# Mutants of a minibinder against a bacterial copper ion binding protein

The target was a copper ion binding protein from bacteria.

Target sequence: MFKLNIEGMSCQHCVNTVTKILESMGNLKNIKVSLEDKAAYFEADKGGDFELIKAKVEEKGYKVTGWEEK

Starting minibinder: SEDAALDEIRRVVFRILEEGRRRGLDAIEVAGTVWEGALRLARARGVDEEVANALHDAVRMRIVKRGEARISEELLEEIKELVDEVLEEARRR

All structures and outcomes here were computed, and none rests on a binding measurement.

## G to Y at position 32, R to Y at position 60

The calculation strongly disfavored this mutant relative to the starting design. Binder G32, in helix 2, had grazed target S10 and C11. Binder R60, in helix 3, had hydrogen-bonded to the backbone of target G8, K60 and G61 and rested against Y62. The mutant could not be placed reliably, perhaps through crowding at 32, lost hydrogen bonds at 60, or both.

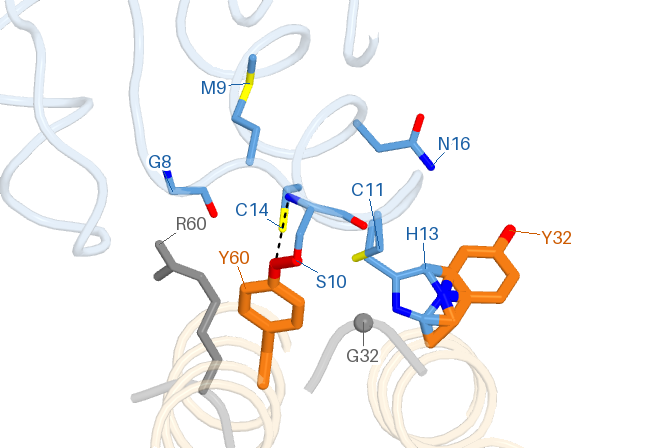
The tyrosine mutations at binder 32 and 60 near target G8, S10 and C11, with old side chains gray, new ones orange and target residues blue. The close-ups each come from a single predicted structure, whose polar contacts are dashed; the description keeps to bonds found in a majority of the models.

## M to E at position 61

This mutant was a better predicted binder and became the running best. Binder M61, in helix 3, had only brushed target K60. The glutamate made no lasting contact, and binder H56 stopped packing on target C11. A negative charge near the lysine might have helped, but the contacts did not explain the gain.

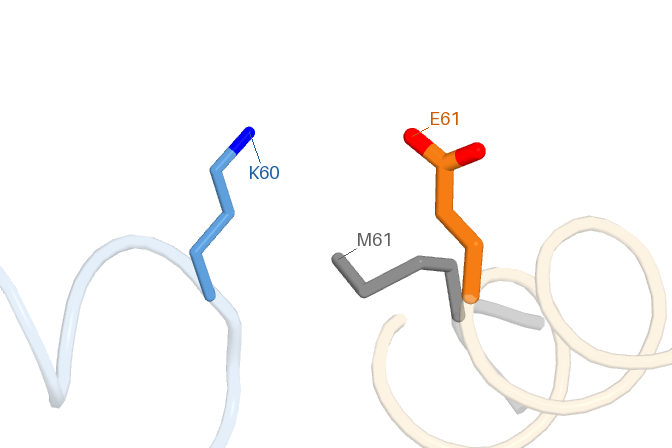
M to E at binder position 61, with target K60.

## G to F at position 32, V to I at position 64

Predicted affinity was far lower, and both mutations were dropped. In the running best, the backbone of binder G32 hydrogen-bonded to target S10, while binder V64, in helix 3, lay against target G61. No dependable pose emerged. Glycine lets a helix approach closely, so a ring at 32 may again have obstructed the target, though the larger isoleucine could have contributed.

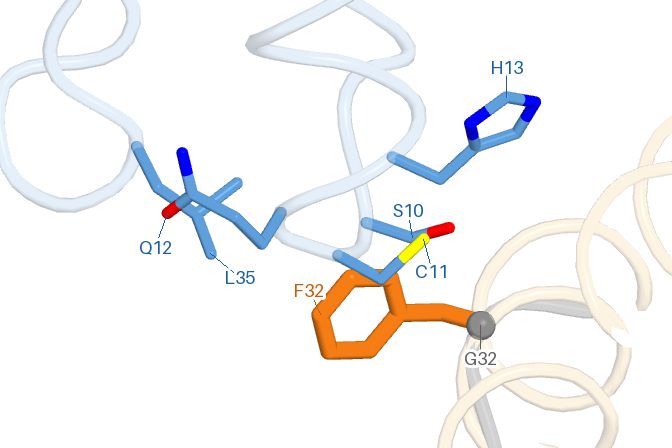
G to F at binder position 32, overlaid on the earlier design's pose, near target S10, C11, Q12 and H13.

## N to L at position 53, R to E at position 60

The pair gave a much poorer predicted binder, with no reliable pose. Binder N53, in helix 3, had both packed against and hydrogen-bonded to target H13, a bond leucine's side chain cannot make. Glutamate at binder 60 could not donate hydrogen bonds to the target backbone as arginine had. Either loss may have mattered.

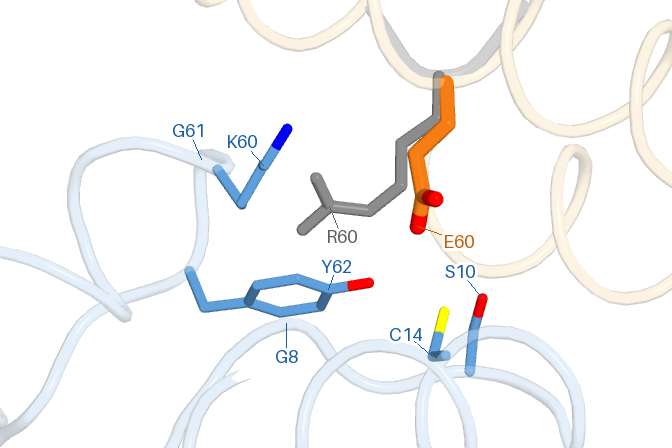
R to E at binder position 60, overlaid on the earlier design's pose, near target G8, K60, G61 and Y62.

## R to H at position 60, E to M at position 61, I to L at position 79

The calculation favored this mutant, making it the running best. Binder H60 kept the hydrogen bond to the target G61 backbone and packed on G61 and Y62, giving up arginine's reach to G8. The restored binder M61 now lay against target K60 and G61. Position 79, in helix 4, had no persistent target contact either way. The shorter histidine may have allowed snugger packing, but no mutation could be credited alone.

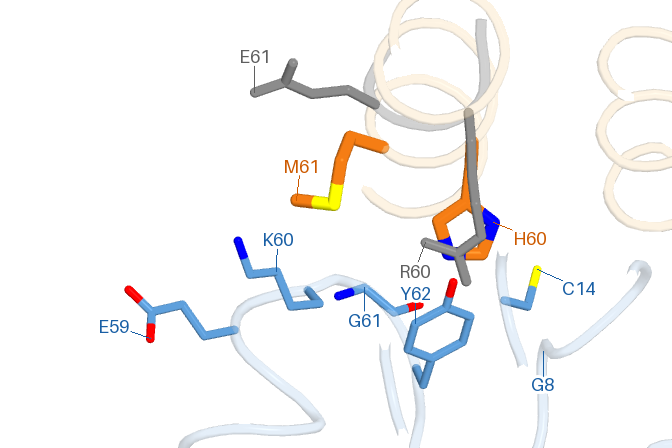
R to H at binder position 60 and E to M at 61, near target K60, G61 and Y62.

## V to R at position 64

This single mutation lowered predicted affinity sharply. Binder V64 had packed on target G61, whereas arginine hydrogen-bonded to that residue's backbone instead. A compact nonpolar group apparently suited the glycine's exposed surface better than a long charged one, so valine stayed.

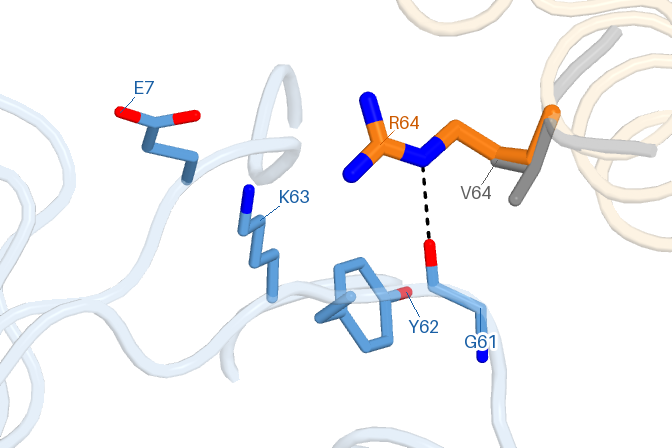
V to R at binder position 64, with target E7, G61, Y62 and K63.

## D to P at position 3

Predicted affinity was essentially unchanged, and the mutation was not kept. Neither residue at this site in binder helix 1 held a target contact. Proline is often tolerated in a helix's first turn.

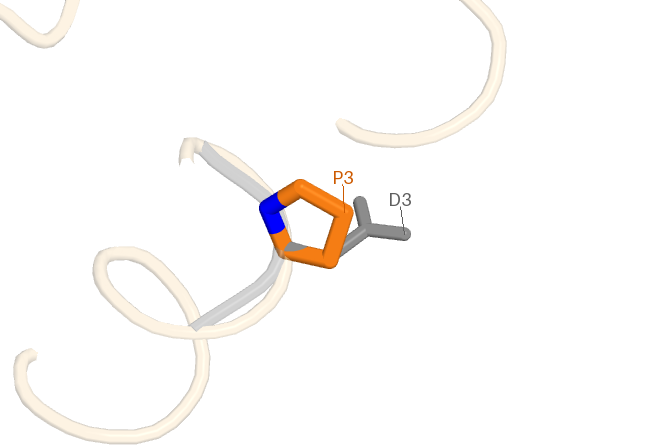
D to P at binder position 3, with no target residue close enough to draw.

## D to P at position 3, L to V at position 39

Together these gave higher predicted affinity and a new running best. Neither binder position engaged the target steadily, before or after. Since proline alone had been neutral, the gain probably came from V39, in helix 2, or from the combination. The contacts offered no explanation.

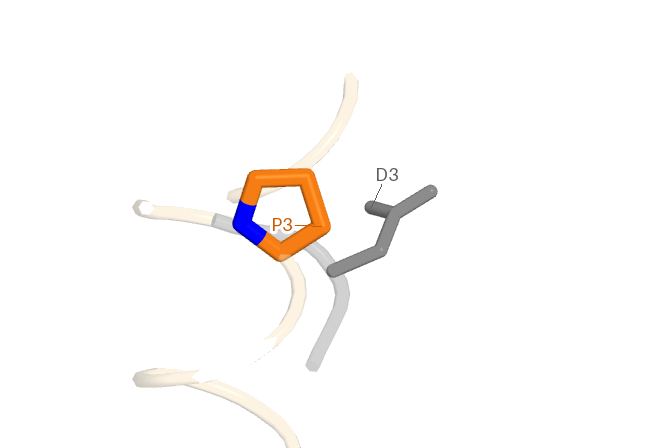
D to P at binder position 3, with no target residue near enough to show.

## W to Y at position 35, H to R at position 60

This mutant was heavily disfavored by the calculation. Binder W35, in helix 2, had covered target C11, Q12 and H13; tyrosine missed Q12. Binder H60 had by now hydrogen-bonded to the backbone of both target K60 and G61. Arginine added G8 but no longer packed on G61. Binder H56 also traded target C14 for C11, and binder M61 lost target K60. Poorer packing at either mutated site could have been responsible.

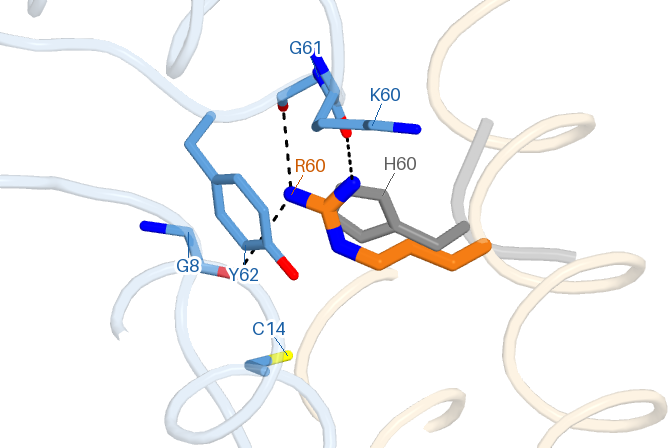
H to R at binder position 60, with target G8, C14, K60, G61 and Y62.

## E to D at position 36

The calculation showed no clear preference, so the running best stood. Both acidic residues at this site in binder helix 2 only skimmed target C11, suggesting that shortening the side chain disturbed little.

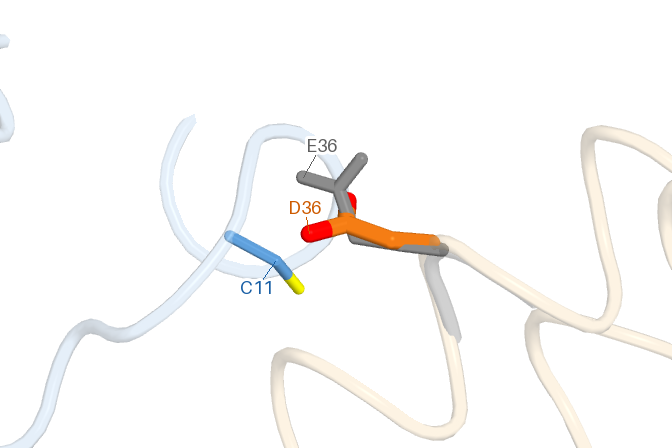
E to D at binder position 36, beside target C11.

## A to T at position 31, E to R at position 36, H to Y at position 56

The result was a poorer predicted binder, and it was set aside. Binder A31 and E36 had only lightly touched the target; T31 now hydrogen-bonded to target S10, and R36 to its backbone. Binder Y56, in helix 3, kept histidine's packing on target H13 and C14, added C11 and hydrogen-bonded to Y62. These added contacts did not explain the decline, though burying polar groups or fitting larger side chains can carry a cost.

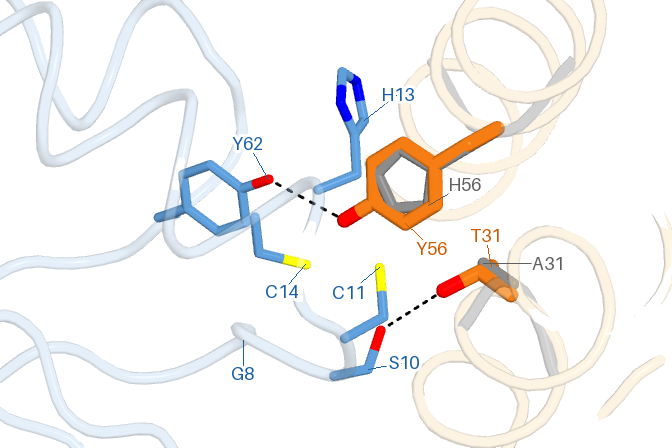
H to Y at binder position 56 and A to T at 31, near target S10, C11, H13, C14 and Y62.

## N to I at position 53, D to S at position 57

Predicted affinity fell steeply. Binder N53 and D57, a turn apart on helix 3, had each hydrogen-bonded to target H13. Isoleucine retained only packing, serine made no lasting contact, and binder H56 lost target C14. Target H13 seemed to need polar partners long enough to reach it, although the two losses were not separated.

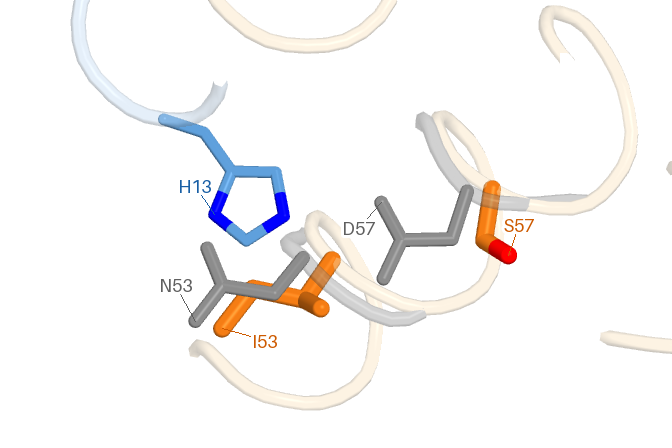
N to I at binder position 53 and D to S at 57, with target H13.

## E to Q at position 29

This mutant was about level with the running best in predicted binding and was not adopted. Binder E29, in helix 2, had grazed target S10, and glutamine grazed M9 as well. Charge seemed unimportant at this edge.

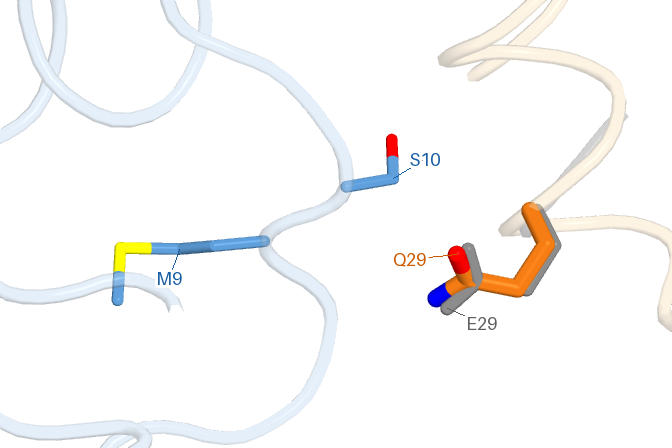
E to Q at binder position 29, near target M9 and S10.

## W to H at position 35, H to A at position 56

The calculation disfavored these mutations by a wide margin and found no trustworthy pose. Binder W35 and H56 had together covered target C11 through C14. Shrinking both probably removed too much of that surface.

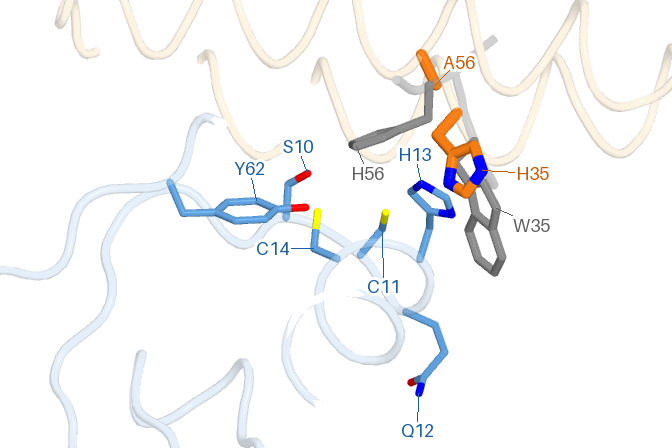
W to H at binder position 35 and H to A at 56, near target C11, Q12, H13 and C14.

## W to L at position 35, H to M at position 56, V to N at position 64

This was a far poorer predicted binder, and its placement was uncertain. The binder lost both rings that had covered target C11 through C14, along with the nonpolar valine against target G61. Leucine and methionine may have lacked the necessary flat shape, but asparagine could also have been at fault.

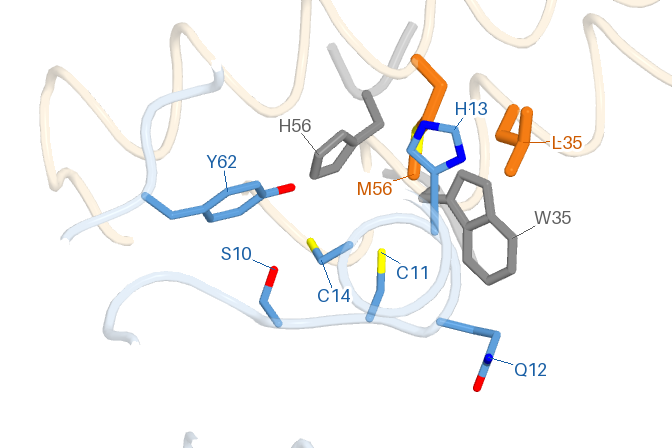
H to M at binder position 56 and W to L at 35, near target C11, H13, C14 and Y62.

## W to F at position 35

Predicted affinity was much lower. Like tyrosine, binder F35 packed on target C11 and H13 but missed Q12, while binder H56 gained C11. This isolated mutation suggested that tryptophan's broad double ring mattered, consistent with every other replacement at 35.

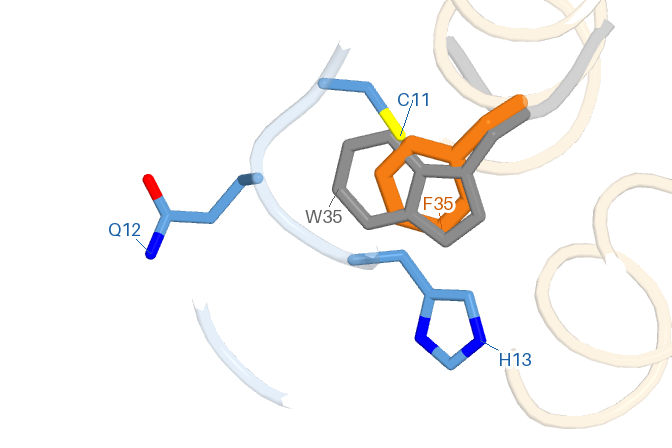
W to F at binder position 35, with target C11, Q12 and H13.

## The overall best and what the predictions favored

The best design carried D to P at position 3, L to V at 39, R to H at 60 and I to L at 79, with position 61 back at methionine. It was a far better predicted binder than the start, with a confidently modelled interface.

Final minibinder: SEPAALDEIRRVVFRILEEGRRRGLDAIEVAGTVWEGAVRLARARGVDEEVANALHDAVHMRIVKRGEARISEELLEELKELVDEVLEEARRR

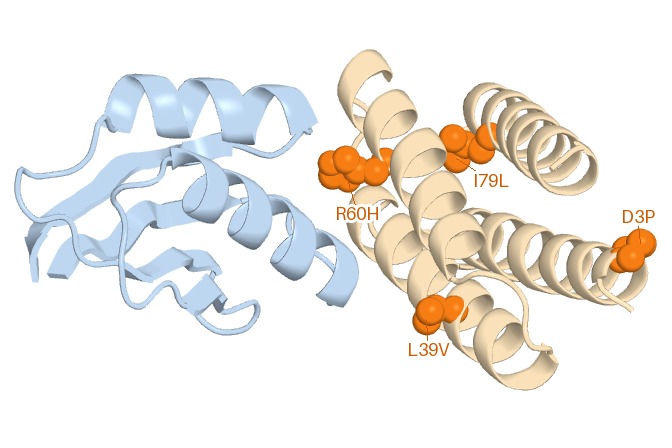
The final complex, with the target pale blue, the binder pale orange and side chains that differ from the start as orange spheres.

On binder helix 2, the predictions favored a broad tryptophan at 35 across target C11, Q12 and H13. Binder I28 packed on target G8, and the backbones of I28 and G32 hydrogen-bonded to target S10, an approach that probably needed a small residue at 32.

On helix 3, they favored polar N53 and D57 bonding to target H13, with binder H56 against target H13 and C14. Binder H60 combined hydrogen bonds to the target K60 and G61 backbone with packing on G61 and Y62. A compact V64 covered target G61. Binder M61 added packing beside it, though glutamate had been preferred there alongside R60.

The calculation disfavored smaller residues at binder 35 and arginine at 64. Mutants with rings at 32, nonpolar residues at 53, or tyrosine or glutamate at 60 also fared badly, always in combination with other changes. Extra hydrogen bonds alone did not ensure higher predicted affinity, especially where they displaced close packing.